Editing a minibinder against ribosome-binding factor A

Our target is ribosome-binding factor A from a Gemmataceae bacterium, a protein that helps the small ribosomal subunit mature. Its site spans helices, strands and loops, mixing hydrophobic side chains with polar and charged ones.

Target sequence: MKQHRIARVSEAIREVAAETILFELGDPRIKNVTVTKAEVSGDLQKAKIYVSVMGTQKEQDLCMHGLKHSAGYLQSKLATRLQTRFTPTVTFIRDDGVKKSIEISRIINEALAQSRPDAQPSSAEGTADEAPVEG

We start from a two-helix binder of 65 residues: HNEFLTPEERERLERIREALYELIFMIQDIVAEYGKEMSKEERRELAEAYHIFFIAYLEISELLQ

Computed backbone of the complex, before any changes:
């Protein structure tokens, strides 16, 4: 009953958050970050925004603090873009797990398959790993 | 790190990772210089491209560690 609506709102939240973080947050601590997913509660009052951050642990911690400081601004953008009567409160969660796109993973696997070396499986010269020589 | 990569596979992944890193930072520069002049549609499209490159960079980084 609410599953389709929850999924649609969650994706909209992800899209708005990703755009806002990239284009509209001026905090210098917020950089090198992407939104991996968003989850919203069934009553639409709370949203968790999962992010992956590049950098040292210190840089990642600073980014998370900047995001927390900016949560109110993001909530106002959500209110405008979702056109709902309630705007969820936002919590940012650092996403430490590997999140893979099926398509991106397929491209990586194809690149690995094309890199398979197959030089000289039976040539005796390959048996000894030695530089012959040059001077 | 958790993969047994051939030297050729590792080199290819390293080149792809480097290209993605450059793309990620190029997008950051574009946003800083031209972001306010971009339409809403352009911003949405660039944000999605940035996300894709970022995730690919992270996946390759995991394979190389």
């Amino acid at each position: 009953m609410k599953q389709h609506r929850i999924a649609r709102v969650s994706e909209a939240i992800r899209e708005v958050a990703a755009e806002t973080i990239l284009f509209e947050l001026g905090d210098p601590r917020i950089k090198n970050v992407t939104v991996t997913k968003a989850e919203v509660s069934g009553d639409l009052q709370k949203a968790k925004i999962y992010v992956s951050v590049m950098g040292t642990q210190k840089e990642q911690d600073l980014c998370m603090h900047g995001l927390k400081h900016s949560a109110g601004y993001l909530q106002s953008k959500l209110a405008t873009r979702l056109q709902t009567r309630f705007t969820p409160t936002v919590t940012f969660i650092r996403d430490d797990g590997v999140k893979k796109s099926i398509e991106i993973s397929r491209i990586i696997n194809e690149a690995l398959a094309q890199s398979r070396p197959d030089a000289q499986p039976s040539s005796a010269e390959g048996t000894a790993d030695e530089a012959p020589v040059e001077g | 790190h958790n993969e047994f990569l051939t030297p050729e596979e590792r080199e290819r992944l390293e080149r792809i990772r480097e290209a993605l890193y450059e793309l990620i930072f190029m997008i950051q520069d574009i946003v800083a210089e031209y972001g306010k002049e971009m339409s809403k549609e352009e911003r949405r499209e660039l944000a999605e491209a940035y996300h894709i490159f970022f995730i690919a960079y992270l996946e390759i980084s995991e394979l190389l560690q």

Every structure and outcome here comes from a model, and none is measured. Each variant is compared with the parent sequence, the best design so far, and edits always refer to the binder.

1. We begin with Q28E, F54Y and Y57R. Binder Gln28 hydrogen-bonds to target Asn32, Phe54 lies across target Asn32, Val33, Thr34 and Met54, and Tyr57 also meets that methionine. The result is a large predicted loss. No reliable pose emerges, perhaps because three polar changes crowd one patch.

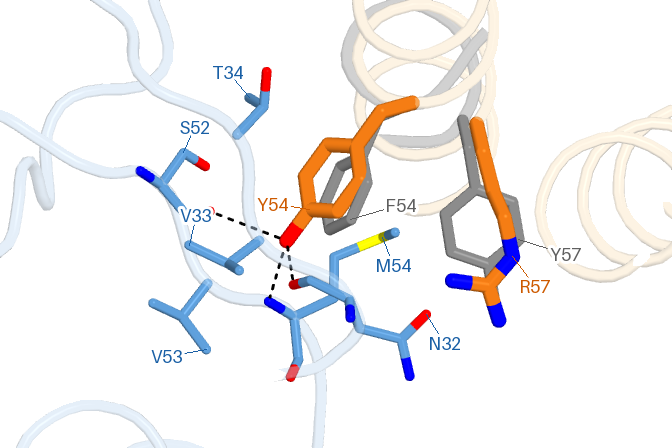
F54Y and Y57R near target Asn32 to Thr34 and Met54, with old side chains gray, new ones orange and the target blue. The close-ups each come from a single predicted structure, whose polar contacts are dashed; the text counts only contacts that most of the models share.

2. Next come E9K, R44Q and Y50Q. Glu9 rests on target Leu112 and Ser115 and pairs with Arg116, Arg44 grazes target Glu15, and Tyr50 covers target Leu22. The variant comes out far behind in the prediction. Its placement is uncertain, but reversing a salt-bridge charge and removing a ring from leucine could both hurt.

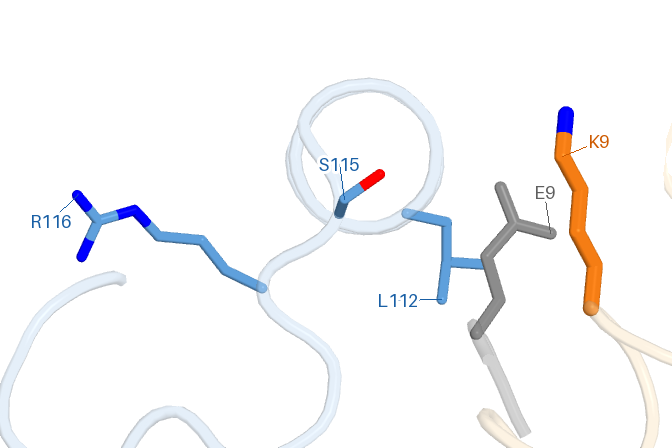
E9K beside target Leu112, Ser115 and Arg116.

3. I52Y, I55D and I60Y replace three isoleucines, two against target Ile104 and the last against Ile108. The modelled interface deteriorates sharply. The binder shifts, and no replacement keeps a steady contact. Aspartate in particular seems ill suited to a hydrophobic surface.

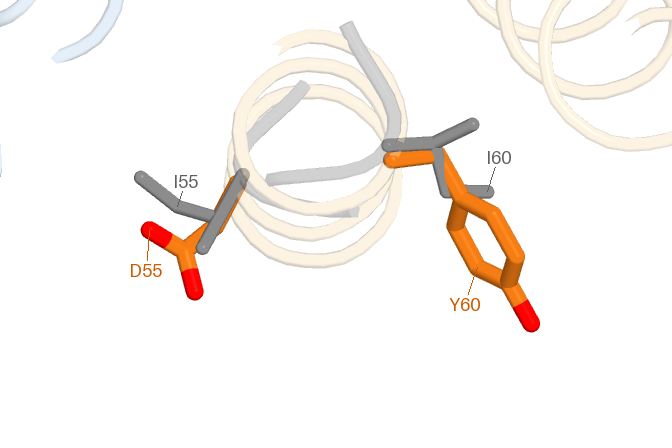
I55D and I60Y, with the old binder overlaid on the new pose and no target residue in range.

4. Consider R12K, R44S and Y50N. Arg12 touches target Ala111 and hydrogen-bonds to Gln114, while Arg44 skims target Glu15 and Tyr50 sits on Leu22. We expect a much weaker binder. Lys12 only brushes target Ser115, Ser44 loses touch, and Asn50 hardly reaches Leu22. Losing the ring at 50 is again a suspect.

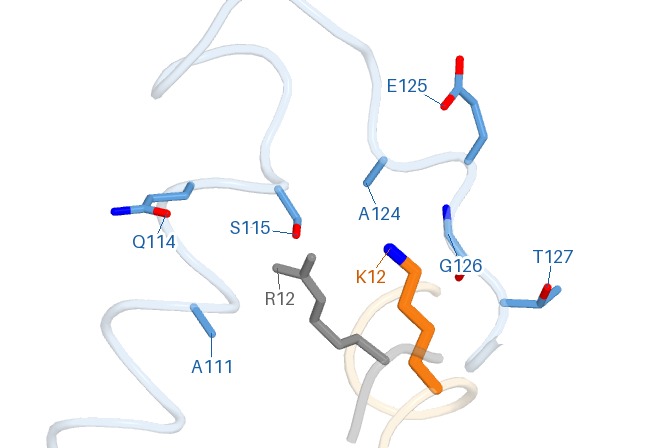
R12K near target Ala111, Gln114 and Ser115.

5. R12A, F25M and E62A change side chains that meet target Ala111 and Gln114, graze Asn32, and rest on Val98, respectively. The prediction hardly moves. All three replacements make only glancing contacts, so Arg12's hydrogen bond appears dispensable.

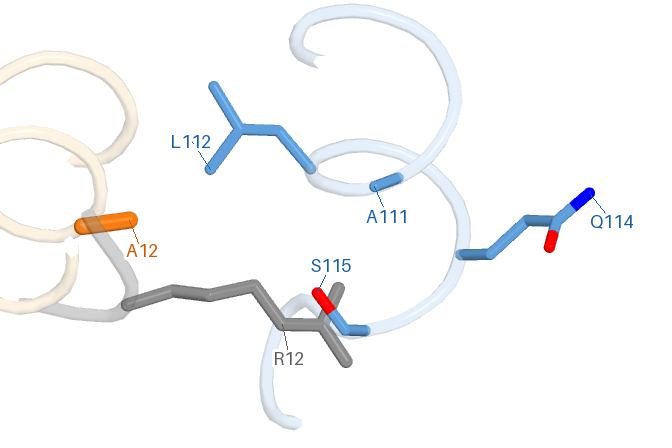
R12A near target Ala111, Leu112 and Gln114.

6. Now take R12M, E48R and Y57R. Arg12 bonds to target Gln114, Glu48 pairs with target Arg14, and Tyr57 leans on target Met54. Predicted binding stays about level. Met12 makes no lasting contact, but Arg48 pairs with target Glu15 and Arg57 still lies against the methionine. With both charges nearby, position 48 can apparently switch partners.

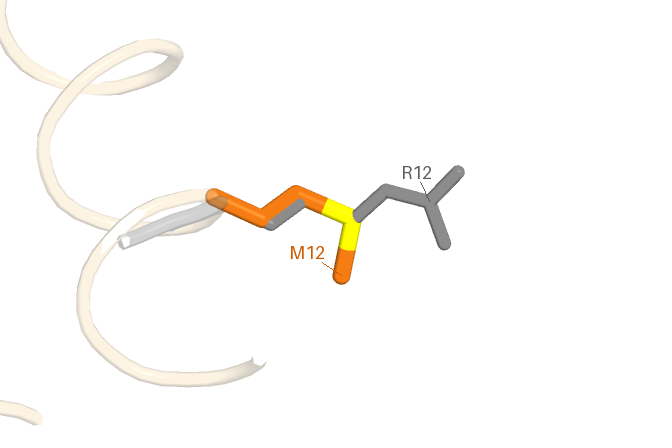
R12M, with the old binder overlaid on the new pose and no target residue in range.

7. In Q28L, V31P and H51M, the glutamine bonds to target Asn32, the valine touches target Leu22 and Phe23, and the histidine hydrogen-bonds to target Thr34 and the Val35 backbone. A large predicted loss follows. Pro31 keeps its partners, but the hydrogen bonds at 28 and 51 vanish. That may be the cost, along with proline straining the helix.

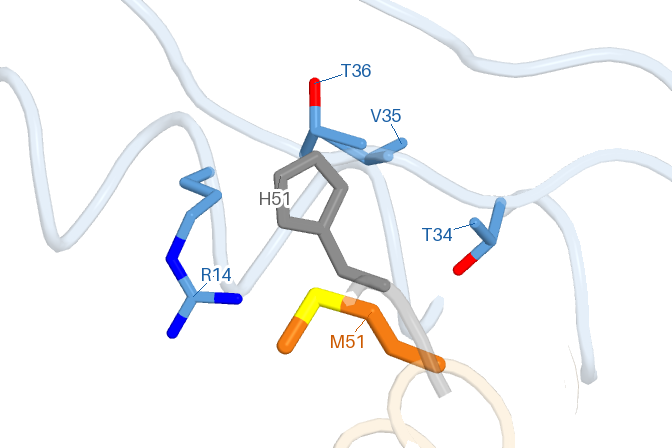
H51M beside target Thr34, Val35 and Thr36.

8. E9D, F25M and I27V alter the partner of target Arg116 and two residues that skim target Asn32 and Leu22. The variant draws roughly even in the prediction. Asp9 keeps target Leu112 but loses the salt bridge, which therefore seems optional, and the other two contacts stay light.

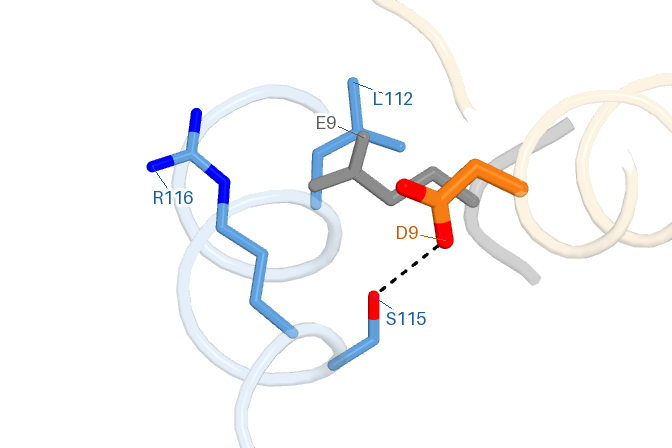
E9D near target Leu112, Ser115 and Arg116.

9. We turn to R44Q, L46Y and E59A. Arg44 grazes target Glu15, Leu46 meets target Phe23, and Glu59 touches target Lys100 and Ile104 and bonds to the Ser101 backbone. There is no clear predicted change. Tyr46 keeps Phe23 and Ala59 keeps Ile104, which may suffice. Gln44's light contacts seem harmless, pointing to the other edits in variant 2.

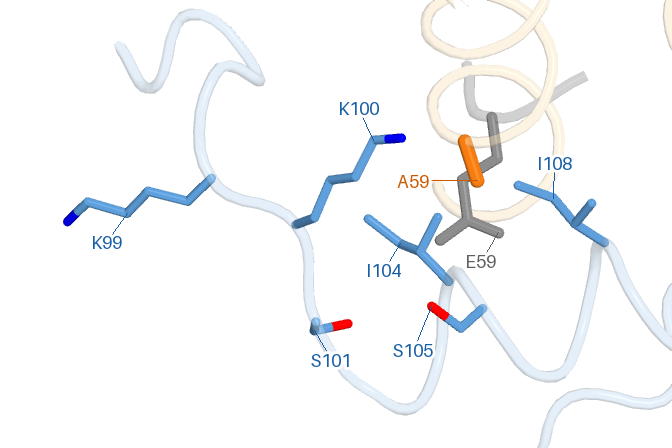
E59A near target Lys100, Ser101 and Ile104.

10. With E8Y, M38Q and E62P, the original residues brush target Ser115, rest on Phe23 and touch Val98, respectively. This is expected to be a far weaker binder. The pose moves, Tyr8 and Pro62 hold no contact, and Gln38 scarcely reaches Phe23. Plausibly, glutamine suits that ring poorly and proline frays the helix end.

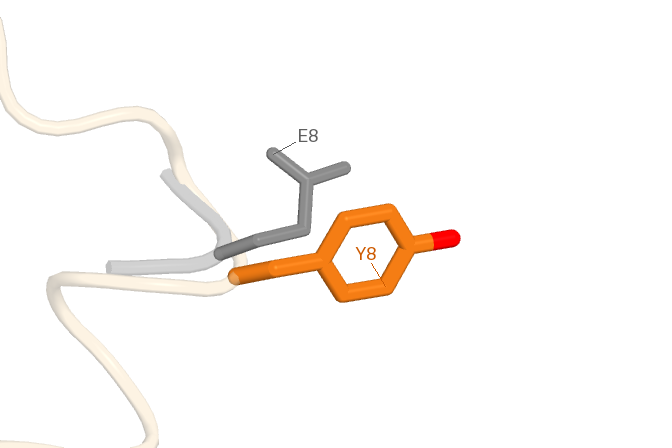
E8Y, with the old binder overlaid on the new pose and no target residue in range.

11. Next are V31M, H51F and A56F. Val31 meets target Leu22 and Phe23, His51 bonds to target Thr34 and Val35, and Ala56 touches target Ile104. The modelled interface deteriorates badly. Met31 keeps its partners and Phe56 adds target Ile107 and Ile108, but Phe51 cannot hydrogen-bond. As in variant 7, the strand may need a polar partner.

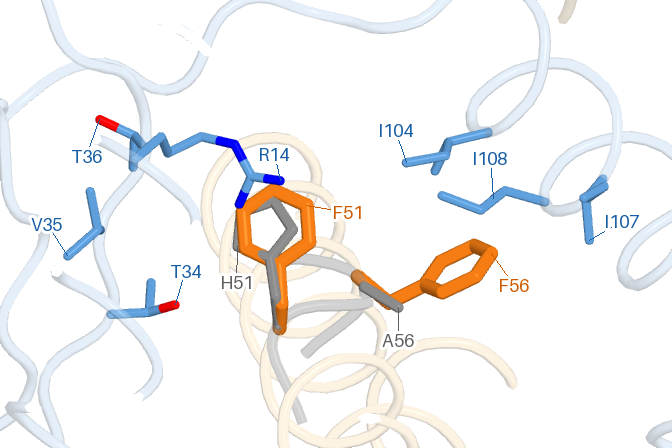
H51F and A56F with target Thr34, Val35, Ile104, Ile107 and Ile108.

12. I27R, E59Q and L63I affect a light contact with target Leu22, contacts with Lys100, Ser101 and Ile104, and one with Ile108, respectively. The prediction puts this variant behind. Yet those contacts survive, and Gln59 adds a hydrogen bond to target Ser105, so they do not explain the loss.

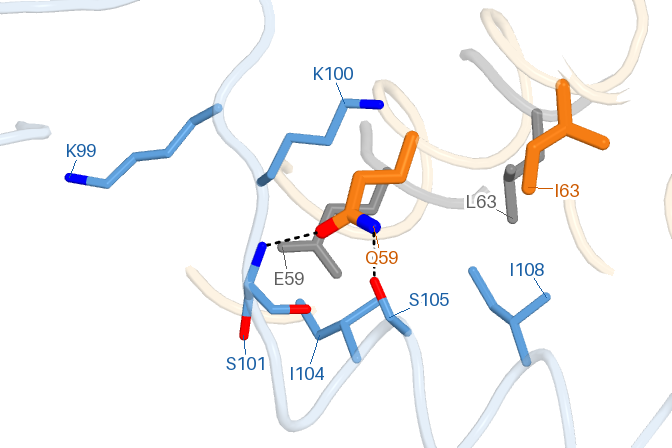
E59Q and L63I near target Ser101, Ile104, Ser105 and Ile108.

13. Consider Y50H, H51T and L58V. Tyr50 covers target Leu22, His51 bonds to target Thr34 and Val35, and Leu58 skims target Ser52 and Met54. We get a predicted gain, and all three edits enter the parent sequence. His50 keeps a ring on Leu22, Thr51 keeps the Thr34 bond, and Val58 grazes Ser52. Binder Phe25, Ala47 and Ile55 now settle against target Asn32, Glu19 and Thr36. Smaller side chains may allow closer seating, though no edit can be singled out.

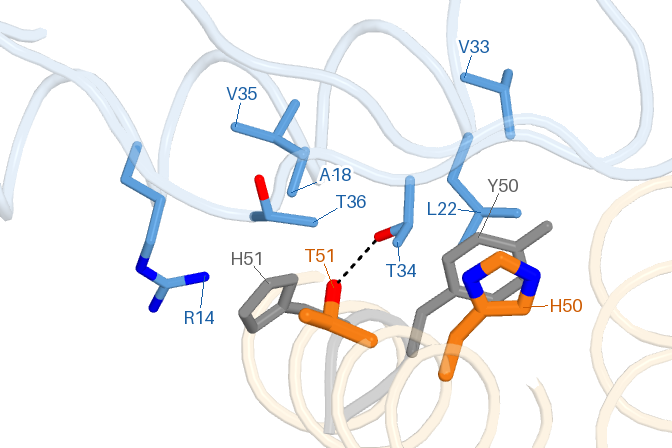
H51T and Y50H with target Leu22, Thr34 and Val35.

14. On this parent we try R15L, Q28A and A47K. Arg15 has no steady partner, Gln28 bonds to target Asn32, and Ala47 sits against target Glu19. The predicted loss is large. Without a trustworthy pose, we can only suspect the missing hydrogen bond, or lysine crowding a space that fits alanine.

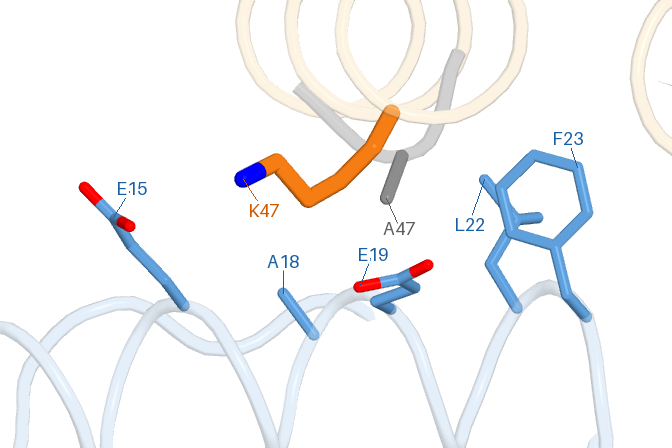
A47K near target Ala18, Glu19 and Leu22.

15. Then come E11D, I27P and F54M. Glu11 stands clear of the target, Ile27 grazes target Leu22, and Phe54 spans target Asn32 to Thr34 and Ser52 to Met54. The variant falls far behind in the prediction. No dependable pose forms; a mid-helix proline or the loss of that broad ring could each account for it.

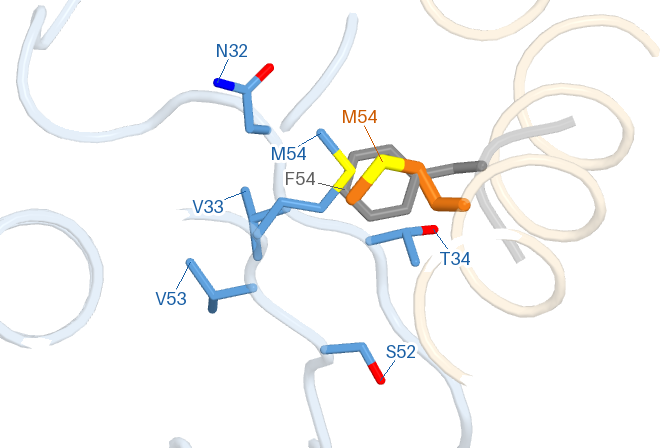
F54M beside target Asn32 to Thr34 and Ser52 to Met54.

16. In R44K, V58F and E59K, the old residues skim target Glu19, graze Ser52 and rest on Ile104, respectively. We expect a weaker binder. The pose shifts, with Lys44 still peripheral, Phe58 against target Ser52 and Met54, and Lys59 just brushing target Val98. Added bulk or the reversed charge may displace the helix.

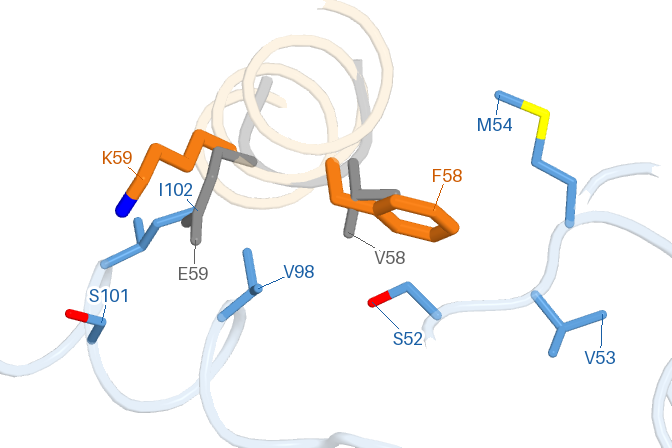
E59K and V58F near target Ser52, Met54 and Val98, with the old binder overlaid on the new pose.

17. Now we make R12A, I52T and A56L. In this parent, Arg12 only brushes target Ser115, and Ile52 and Ala56 have no steady partner. The modelled interface improves, and these edits are carried forward. The pose shifts, Ala12 skims target Ala111, Thr52 stays free, and Leu56 meets target Ile102. That hydrophobic contact is a plausible cause, though it is not tested alone.

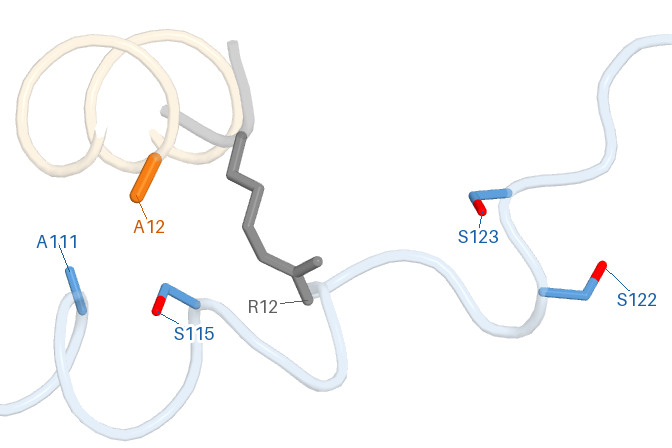
R12A near target Ala111 and Ser115.

18. Take E18Q, Q28K and Y57Q. Glu18 has no lasting contact, Gln28 bonds to target Asn32, and Tyr57 lies on target Met54. The outcome is a predicted loss. The binder moves, Gln18 stays free and Gln57 keeps the methionine, but Lys28 merely grazes target Lys31 and Asn32. Trading a hydrogen bond for a nearby like charge may be costly.

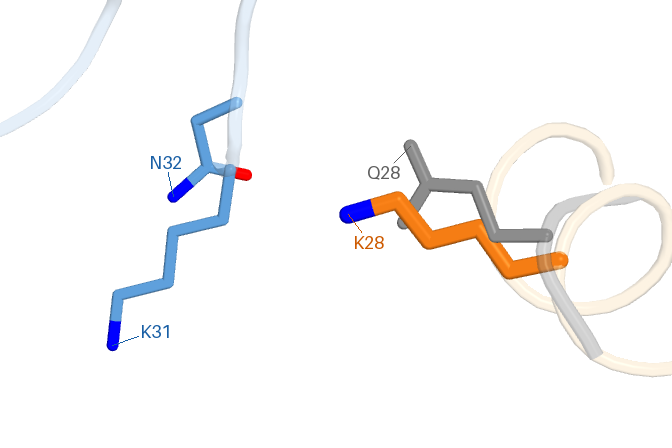
Q28K near target Lys31 and Asn32, with the old binder overlaid on the new pose.

19. Q28K, L46M and Y57Q change the partners of target Asn32, Phe23 and Met54, respectively. This variant comes out behind in the prediction. Met46 keeps Phe23, but Lys28 and Gln57 make only faint contacts. As in variant 18, binder Ile24 and Phe25 lose their packing, implicating the two shared edits without separating them.

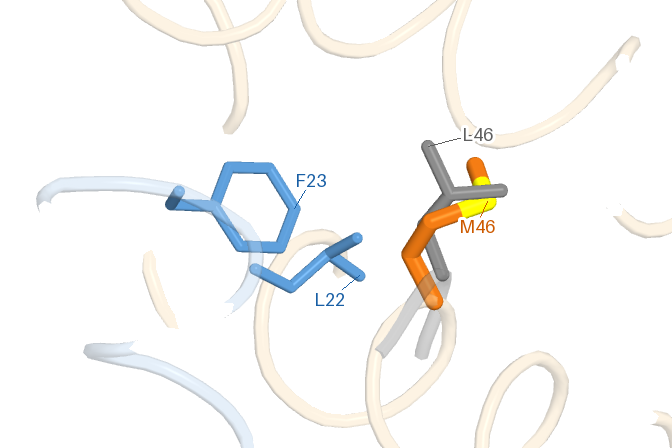
L46M beside target Leu22 and Phe23.

The best design is variant 17, which carries R12A, Y50H, H51T, I52T, A56L and L58V and is expected to be a stronger binder than the start.

Final sequence: HNEFLTPEEREALERIREALYELIFMIQDIVAEYGKEMSKEERRELAEAHTTFFILYVEISELLQ

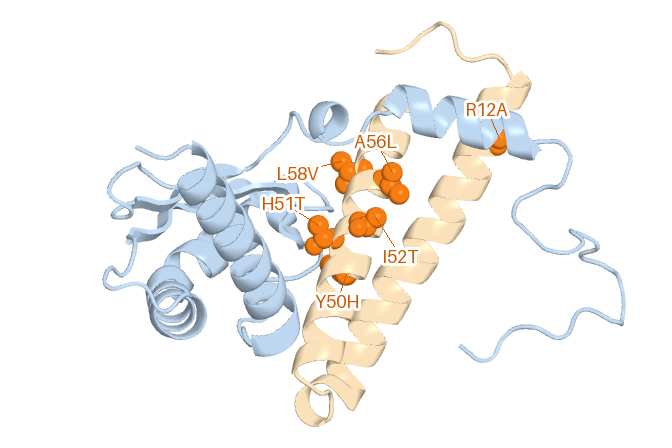
The final complex, with the target pale blue, the binder pale orange and changed side chains as orange spheres.

So what does this target want? With edits always made in threes, our reading remains an inference. Around the target's strands, the predictions favor binder Phe54 as a broad hydrophobic anchor, Gln28 bonding to target Asn32, and a hydrogen-bonding residue such as threonine at 51 facing target Thr34. Binder Ile24 and Tyr57 flank target Met54, while Ile55 and Leu56 give aliphatic contacts to target Thr36 and Ile102.

Against target Leu22 and Phe23, they favor a ring at binder position 50 and hydrophobic side chains at 31, 38 and 46. Nearby, binder Ala47 fits against target Glu19, Arg43 pairs with target Glu19 and Glu24, and position 48 accepts either charge. The polar contacts at binder positions 9 and 12 appear expendable.

The predictions argue against prolines in the helices, purely hydrophobic residues at 51, small amides at 50, aspartate at 55, and replacing Gln28 or Phe54.